A binder to this site on the DUF1127 domain-containing protein from Sedimentitalea faces a mixed chemical problem: the largely helical surface sets leucine and phenylalanine side chains among many carboxylates, and covering the nonpolar groups risks depriving the charged ones of water. The binder is an antibody Fv, numbered sequentially along each chain. All structures and binding outcomes here are computed predictions, not measurements.

Target: MTHALTLPFEGLGLVHRLIAGFKAAQARRAAFNRAYAELQMLSDRELMEFGLHRSDLVDLARDQAEQA

Starting design: VH: QVQLVQSGAEVKKPGASVKVSCKASGYTFNRDLISWVRQAPGQGIEWMGWINLKKPITNYAQKVQGRVTMTTDRSTSTAYMDLRSLRSDDTAVYYCARPTPKYVGLSEGIVPEWVWGQGTTVTVSS VL: DVVMTQSPLSLPVTLGQPASISCRSSQSLLHSSGHNSLNWFQQRPGQSPRRLIYKASNRDSGVPDRFSGSGSGTDFTLKISRVEAEDVGFYYCMQSIDGTATFGGGTKVEIK

A model of the two together, with the target as the first chain:
Amino acid sequence: MTHALTLPFEGLGLVHRLIAGFKAAQARRAAFNRAYAELQMLSDRELMEFGLHRSDLVDLARDQAEQA
Amino acid sequence: QVQLVQSGAEVKKPGASVKVSCKASGYTFNRDLISWVRQAPGQGIEWMGWINLKKPITNYAQKVQGRVTMTTDRSTSTAYMDLRSLRSDDTAVYYCARPTPKYVGLSEGIVPEWVWGQGTTVTVSS
Amino acid sequence: DVVMTQSPLSLPVTLGQPASISCRSSQSLLHSSGHNSLNWFQQRPGQSPRRLIYKASNRDSGVPDRFSGSGSGTDFTLKISRVEAEDVGFYYCMQSIDGTATFGGGTKVEIK
């Protein structure tokens, strides 16, 4: 069995950055889906208390997901 | 930081109109509500109405219905409150406020985040 | 329309002593979600109002823990456990049910 000496290790740093970016994107997607489903359970009357329409819920879910 | 900067003090005669501006600093009006309230000297706060910026809907307090118009200019991030047929009892400090709704989860639900303007004194006298 | 009634209208308090302000609504503020649509605001002299409490009992960010809210339905209370000099000013309850906003008449807190 033979060993080849490997080139400099810069690829591992890039891989760690890519994995971290993927995990962050997954967390944001999961947070969005959860928030959106929860918000969709509110009645139109409940939304009106805050001056909201059902079309606004995407924005509220996105805002919460951006904080994940 | 988001700040709301209002126009300067106004002195008006009965029967005139006043238009108070409220400019959002560093922010473009997007999905926010802009609420307008006033406070007469020595009295409590009185709600005047709301305007929803994304789907422009207005809701005015019954006491001022028919005399007030709330509008926005999205290009300048400015909200306006126009009050017509002024009376001496319209003398007050007028405030704009931004009670932006934020979803914080099932436990607390939707919570408005409040930012207030500095106030605009409107004096109505003969 | 929902009528908000505060008591007392004037509340002179000795520094370091507790203060209690009541707010009653003409209609239940208990939302179908289980939350009460009742807020407490503080207005120091010469300043814009500042929210202290939302949904009857939740302190807003940066509000000292000497402030607490309680109550449900139609009867609500704001308490200051130990009044400090900076607590002087007006206090308002506000309902926000059904997309409207109605303030109570206010309570002036002042030091004796």
């Amino acid at each position: 069995m033979t060993h080849a000496l490997t080139l400099p290790f810069e690829g591992l740093g890039l891989v760690h950055r890519l994995i971290a970016g993927f995990k962050a994107a997954q967390a944001r997607r999961a947070a969005f889906n959860r928030a959106y489903a929860e918000l969709q359970m509110l009645s139109d009357r409940e939304l009106m208390e805050f001056g909201l329409h059902r079309s606004d819920l995407v924005d509220l879910a996105r805002d919460q997901a951006e904080q994940a | 930081q988001v700040q709301l900067v209002q126009s300067g003090a106004e002195v008006k005669k009965p029967g005139a109109s006043v238009k108070v501006s409220c400019k959002a600093s560093g922010y473009t009006f997007n999905r926010d509500l802009i609420s307008w309230v006033r406070q007469a000297p020595g009295q409590g706060i009185e709600w005047m109405g709301w305007i929803n910026l994304k789907k422009p809907i207005t809701n005015y307090a019954q006491k001022v219905q028919g005399r007030v118009t709330m509008t926005t200019d999205r290009s300048t991030s400015t909200a306006y409150m126009d009050l017509r047929s002024l009376r001496s009892d319209d003398t007050a400090v007028y405030y704009c406020a931004r009670p932006t709704p934020k979803y914080v989860g099932l436990s607390e639900g939707i919570v408005p985040e409040w930012v207030w303007g500095q106030g605009t004194t409107v004096t109505v006298s003969s | 329309d929902v009528v908000m009634t505060q008591s007392p209208l004037s509340l002179p308090v000795t520094l370091g002593q507790p203060a209690s302000i009541s707010c009653r609504s003409s209609q239940s503020l208990l939302h179908s979600s289980g939350h009460n649509s009742l807020n407490w605001f503080q207005q120091r002299p010469g300043q814009s109002p500042r929210r202290l409490i939302y949904k009857a009992s939740n302190r807003d960010s940066g509000v000292p823990d000497r402030f607490s809210g309680s109550g449900s339905g139609t009867d609500f209370t704001l308490k200051i456990s130990r009044v400090e000099a900076e607590d002087v000013g007006f206090y308002y309850c506000m309902q926000s049910i059904d997309g409207t906003a109605t303030f109570g008449g206010g309570t002036k807190v002042e030091i004796k």

In the starting model, which serves as the first lead, CDR-H3 covers the nonpolar patch: VH Ile110 lies against target Leu39, Leu42, Phe50 and Leu60, accompanied by VH Pro101 and Tyr103. VH Arg31 and Lys54 form salt bridges with target Asp63 and Asp56, respectively. VL His31 and Ser37 hydrogen-bond to target Glu49, and VL Asp98 pairs with target Arg45.

Candidate 1, VH P101R + VL S96K, is predicted to underperform the current lead. In the lead, VH Pro101 rests on target Leu52 and VL Ser96 grazes target Glu49. The candidate cannot be placed reliably on the target. Long cationic side chains may fit poorly at one or both positions, despite the acidic surface.

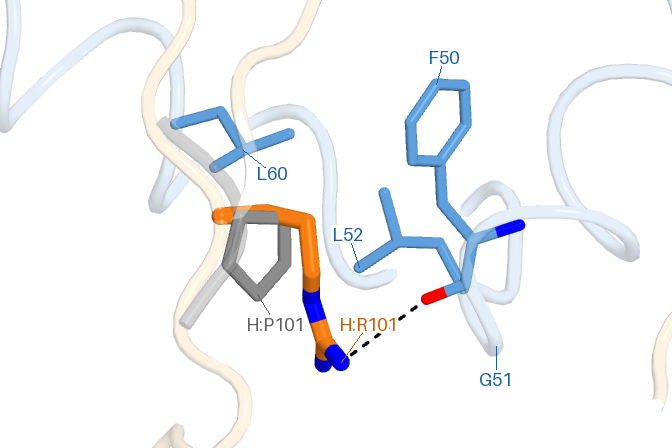
VH P101R, with the old side chain in gray, the new one in orange, and target Phe50, Gly51, Leu52 and Leu60 in blue. These views use one predicted model apiece and draw its polar contacts as dashes; some don't hold up in repeat predictions, and the text doesn't count them.

In candidate 2, VH L106N + VL H31M leaves the Fv an about equally good binder in the prediction. VH Asn106 gives up the leucine's packing against target Glu38. VL Met31 trades the histidine's hydrogen bond to target Glu49 for packing against Glu46, which also gains a hydrogen bond from VL Ser33. Losses and gains may cancel, and neither mutation is kept.

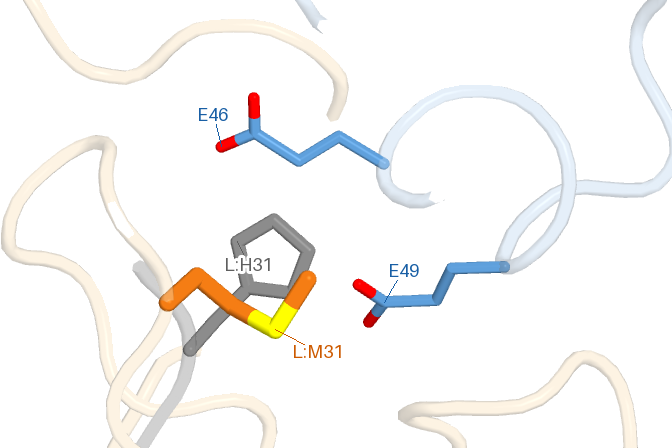
VL H31M beside target Glu46 and Glu49.

With VH Y103D + VL D98E, candidate 3, the modelled interaction is severely undermined. VH Tyr103 in the lead contacts target Ala35, Glu38, Leu39, Leu60 and Gln64 and hydrogen-bonds to Glu38. No dependable pose emerges, but aspartate would remove the ring and put a negative charge near that glutamate. Lengthening VL Asp98 could also disturb its salt bridge to target Arg45.

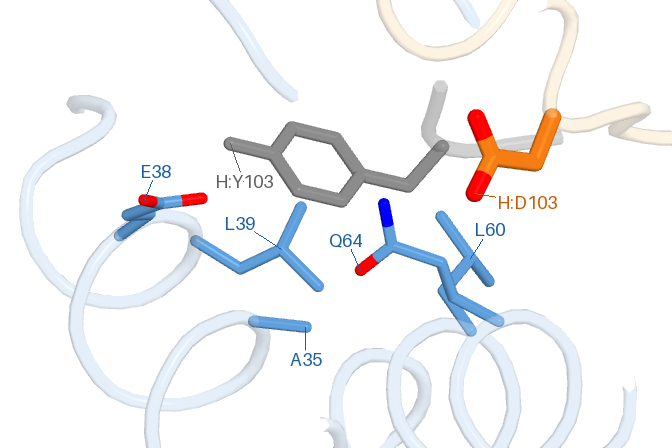
VH Y103D laid onto the lead's pose, with target Ala35, Glu38, Leu39, Leu60 and Gln64.

Predicted binding after VH L33F + VH Y103V, candidate 4, deteriorates sharply. VH Leu33 only brushes target Phe50 in the lead, and the new contacts are uncertain. Valine is nonpolar but may be too short to span the surface that VH Tyr103 covers, while phenylalanine may crowd its surroundings.

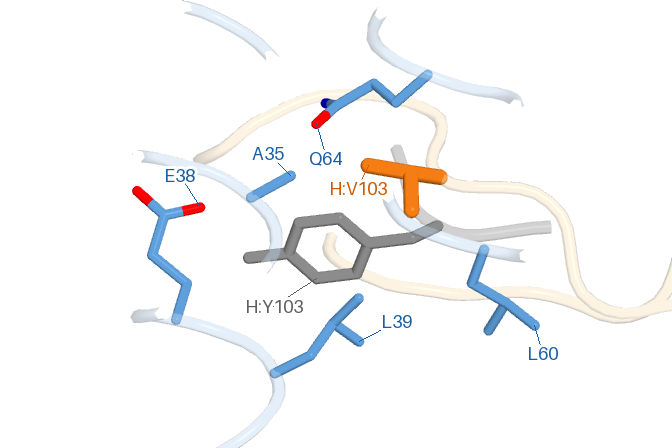
VH Y103V superimposed on the lead's pose, among target Ala35, Glu38, Leu39, Leu60 and Gln64.

Candidate 5, VH Y103L + VL H31Y, roughly matches the current lead in computed binding. VH Leu103 retains contact with target Ala35, Leu39 and Gln64 but loses Glu38 and Leu60. VL Tyr31 preserves the hydrogen bond to target Glu49 and extends its packing to Arg45 and Glu46, while VL Ser33, His35 and Lys55 gain polar contacts with Glu46. These VL gains may offset a loss in VH, so leucine alone is not shown to equal tyrosine. The lead is unchanged.

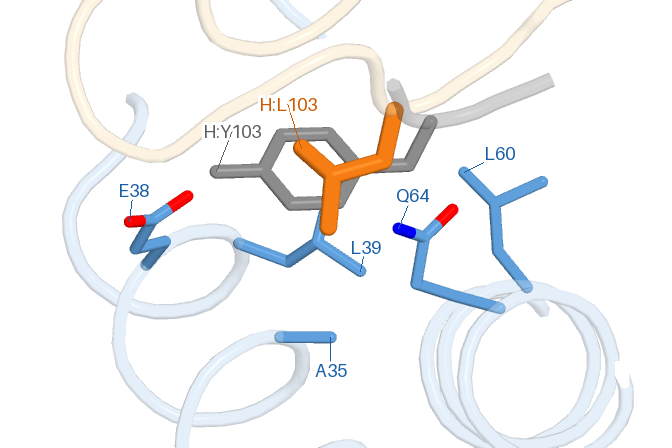
VH Y103L with target Ala35, Glu38, Leu39, Leu60 and Gln64.

In candidate 6, VH P101W + VL S96H is expected to leave the Fv a weaker binder. Aromatic rings replace the proline against target Leu52 and the serine near target Glu49, and the complex has no well-defined arrangement. Tryptophan suits a nonpolar patch in principle, but there may be too little room, or the loop may depend on proline's restricted backbone.

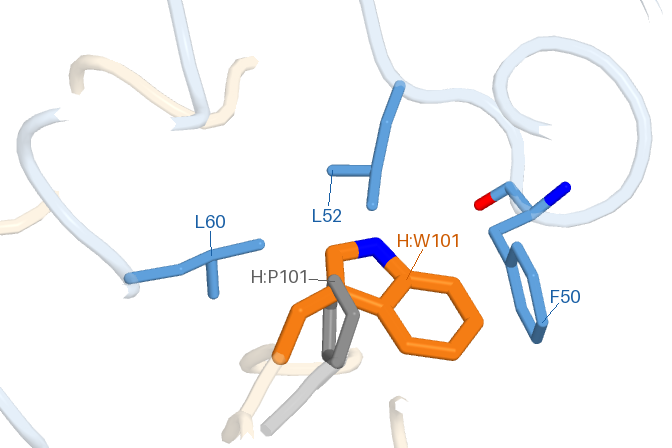
VH P101W near target Phe50, Leu52 and Leu60.

With VH K102N + VL D98K, candidate 7, the predicted interaction is undermined. VH Lys102 makes only glancing contact with target Gln67, whereas VL Asp98 pairs with target Arg45 while lying close to Glu49. Lysine might relieve repulsion from that glutamate, but it would face the arginine with a like charge. Without a reliable pose, loss of the salt bridge remains only a plausible cause.

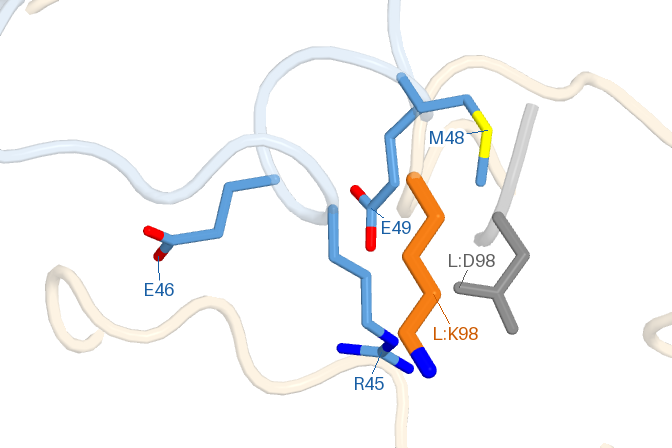
VL D98K laid onto the lead's pose, with target Arg45, Glu46, Met48 and Glu49.

Modelled binding after VH N52I + VH K102S, candidate 8, deteriorates greatly. The original residues make only marginal contact with target Gly51 and Gln67, respectively, and the candidate's placement is unresolved. The contacts do not explain so large a loss.

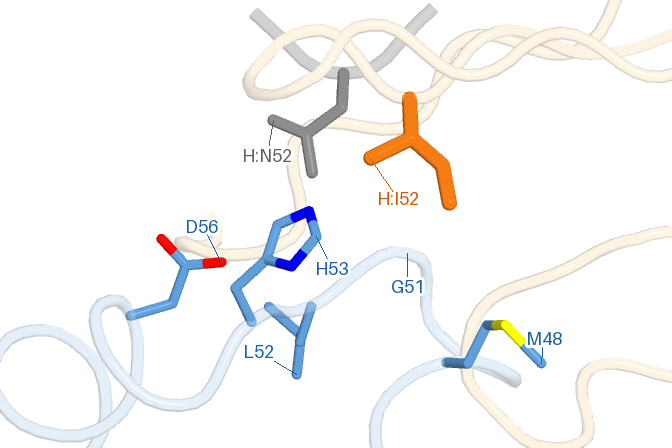
VH N52I superimposed on the lead's pose, near target Met48, Gly51, Leu52, His53 and Asp56.

Candidate 9, VH K54H + VH Y103K, is predicted to underperform the current lead by a wide margin. Histidine, mostly neutral, is probably a poor substitute in the salt bridge to target Asp56, and lysine puts a charge where the tyrosine ring meets target Leu39 and Leu60. Either could be responsible, and no trustworthy pose is available.

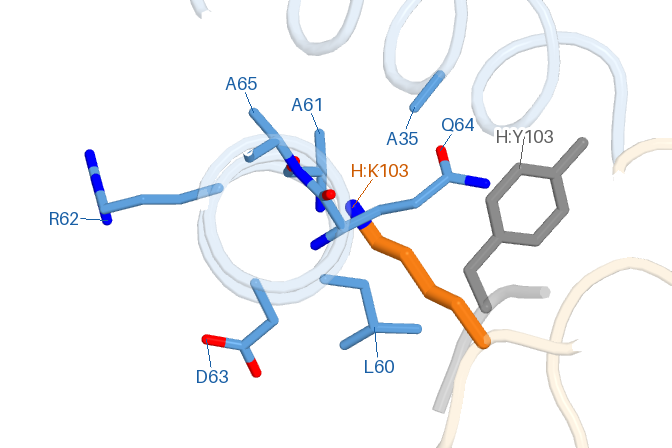
VH Y103K laid onto the lead's pose, with target residues including Ala35, Leu60, Asp63 and Gln64.

In candidate 10, VH P101S + VL S96V leaves a weaker predicted binder. The contacts with target Leu52 and Glu49 cannot be followed into a settled complex. Serine is small, so bulk at VH 101 cannot explain all three candidates at this pair of positions. A need for proline, a lack of space at VL 96, or both would fit them all.

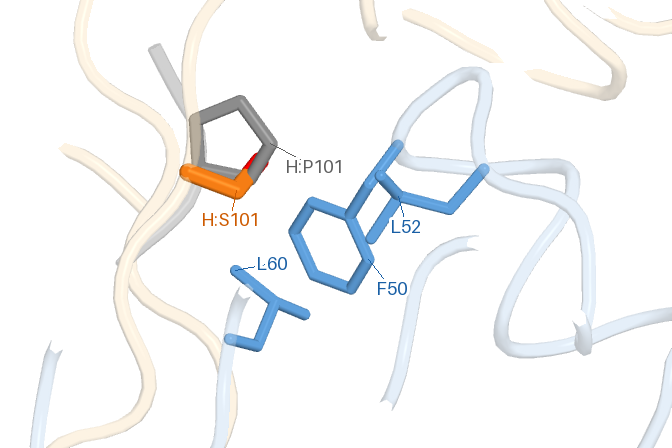
VH P101S beside target Phe50, Leu52 and Leu60.

With VH R31N + VH Y103L, candidate 11, the computed interaction is strongly undermined. VH Arg31 in the lead lies along target Asp59 and forms a salt bridge with Asp63, which neutral asparagine cannot do; the new pose is uncertain. The same leucine is tolerated in candidate 5, which points toward the arginine, although the possible compensation from VL H31Y is also absent here.

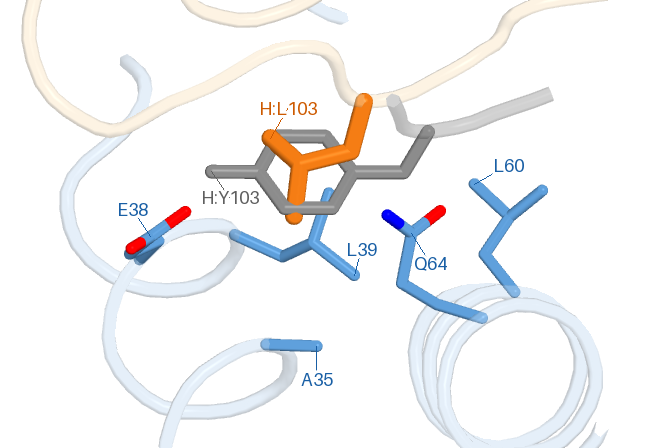
VH Y103L among target Ala35, Glu38, Leu39, Leu60 and Gln64.

Predicted binding after VH K102R + VL S96G, candidate 12, improves greatly, and both mutations pass into the current lead. Their own contacts explain little: VH Arg102 has no persistent partner where lysine grazed target Gln67, and VL Gly96, like serine, only skims target Glu49. New hydrogen bonds appear elsewhere, from the VH Val104 backbone to target Gln64 and from VL Ser33 and His35 to target Glu46. The loops may settle better around the target, but neither mutation can be credited alone.

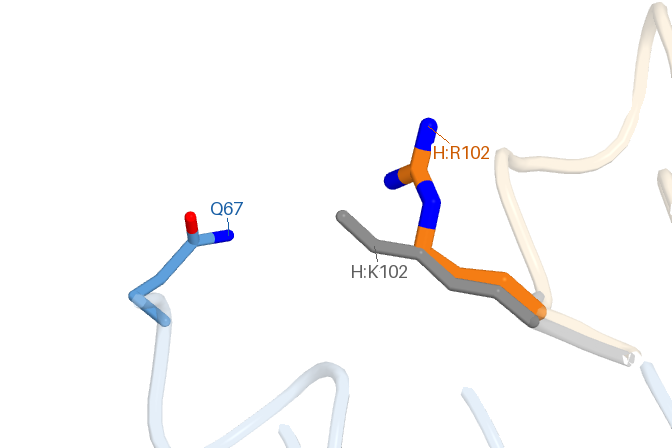
VH K102R with target Gln67.

Candidate 13, VH N52R + VH P112S, is predicted to outperform the current lead and replaces it. VH Asn52, which by now hydrogen-bonds to the backbone of target Gly51, becomes an arginine paired with target Asp56. VH Ser112 keeps only a trace of the proline's packing against target Phe50, and the VH Val104 hydrogen bond disappears. The new salt bridge plausibly outweighs these losses, though altered loop flexibility may contribute.

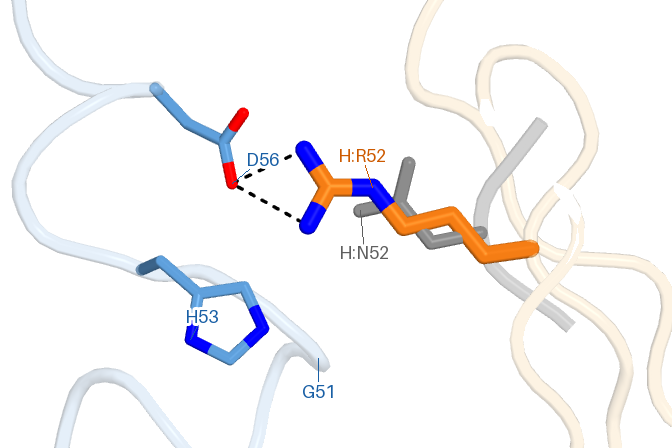
VH N52R near target Gly51, His53 and Asp56.

In candidate 14, VH L33S + VL S37I leaves the Fv a much weaker binder in the model. VH Leu33 now sits against target Gly51, which serine scarcely reaches, and VL Ile37 lacks the hydroxyl that bonds to target Glu49. VH Tyr103 also loses target Leu60 and Gln64, and VL His35 loses Glu46. Although VH Arg52 gains a hydrogen bond to target Ser55, the pattern suggests loosening across both chains.

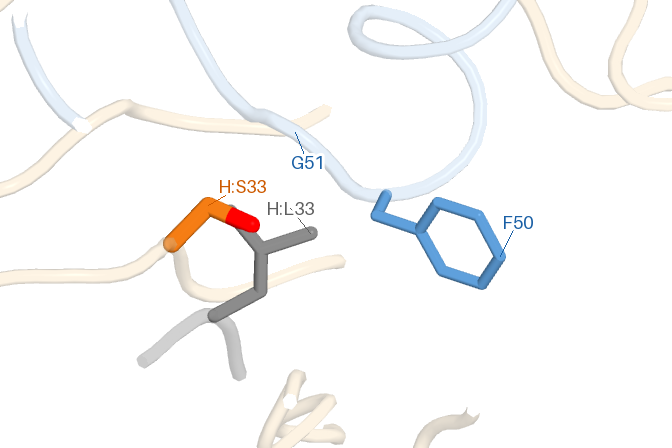
VH L33S beside target Phe50 and Gly51.

With VL S37F + VL I97V, candidate 15, the predicted interaction is undermined. VL Phe37 contacts target Glu46, Glu49 and Phe50 but forfeits the serine's hydrogen bond. VL Val97 exchanges the isoleucine's packing against target Arg45 for a backbone hydrogen bond with Glu49. VL His31 shifts its packing from target Glu46 to Glu49, and VL His35 and Lys55 both release Glu46. Added packing apparently does not repay the loss of polar partners for these carboxylates.

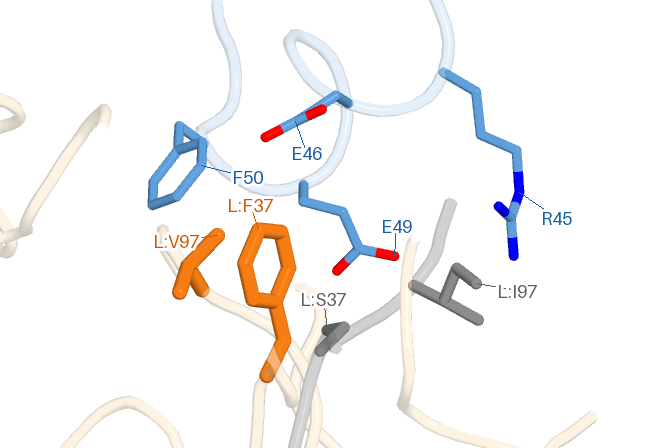
VL S37F + VL I97V with target Arg45, Glu46, Glu49 and Phe50.

The best design overall is candidate 13, which carries VH N52R + VH K102R + VH P112S + VL S96G. It is predicted to bind far better than the starting design, with moderate confidence in the modelled interface.

Final design: VH: QVQLVQSGAEVKKPGASVKVSCKASGYTFNRDLISWVRQAPGQGIEWMGWIRLKKPITNYAQKVQGRVTMTTDRSTSTAYMDLRSLRSDDTAVYYCARPTPRYVGLSEGIVSEWVWGQGTTVTVSS VL: DVVMTQSPLSLPVTLGQPASISCRSSQSLLHSSGHNSLNWFQQRPGQSPRRLIYKASNRDSGVPDRFSGSGSGTDFTLKISRVEAEDVGFYYCMQGIDGTATFGGGTKVEIK

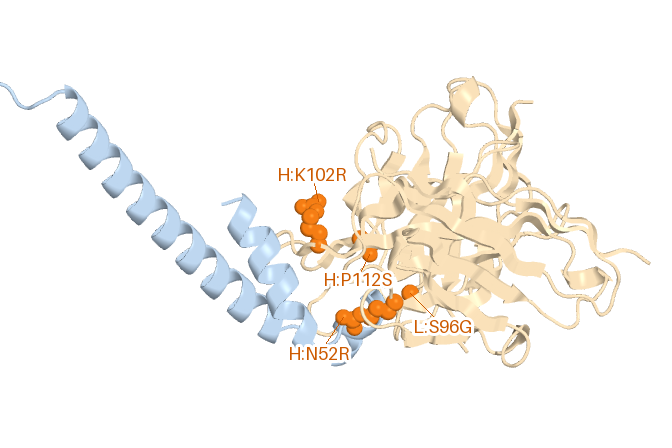
The final complex, with the target in pale blue, the binder in pale orange, and side chains that differ from the start as orange spheres.

The predictions favor a nonpolar CDR-H3 center flanked by partners for the target's charges. VH Pro101, Tyr103 and Ile110 cover target Leu39, Leu42, Phe50, Leu52 and Leu60. VH 103 appears to need a large, mostly nonpolar side chain: leucine keeps pace with tyrosine only alongside VL H31Y, and candidates with aspartate, lysine or valine fare far worse. At the acidic edge, cationic VH Arg31, Arg52 and Lys54 pair with target Asp63, Asp56 and Asp59, respectively, in the final model.

On the VL side, the predictions favor hydrogen-bond donors for target Glu46 and Glu49, supplied by His31, Ser33, His35, Ser37 and Lys55, and an aspartate at VL 98 facing target Arg45. Glycine at VL 96 together with arginine at VH 102 is favored, apparently through indirect effects. Because every mutation is tested in a pair, the cautions remain inferences: avoid replacing VH Pro101 while enlarging VL 96, removing the charges that form salt bridges, or putting a nonpolar side chain in place of VL Ser37.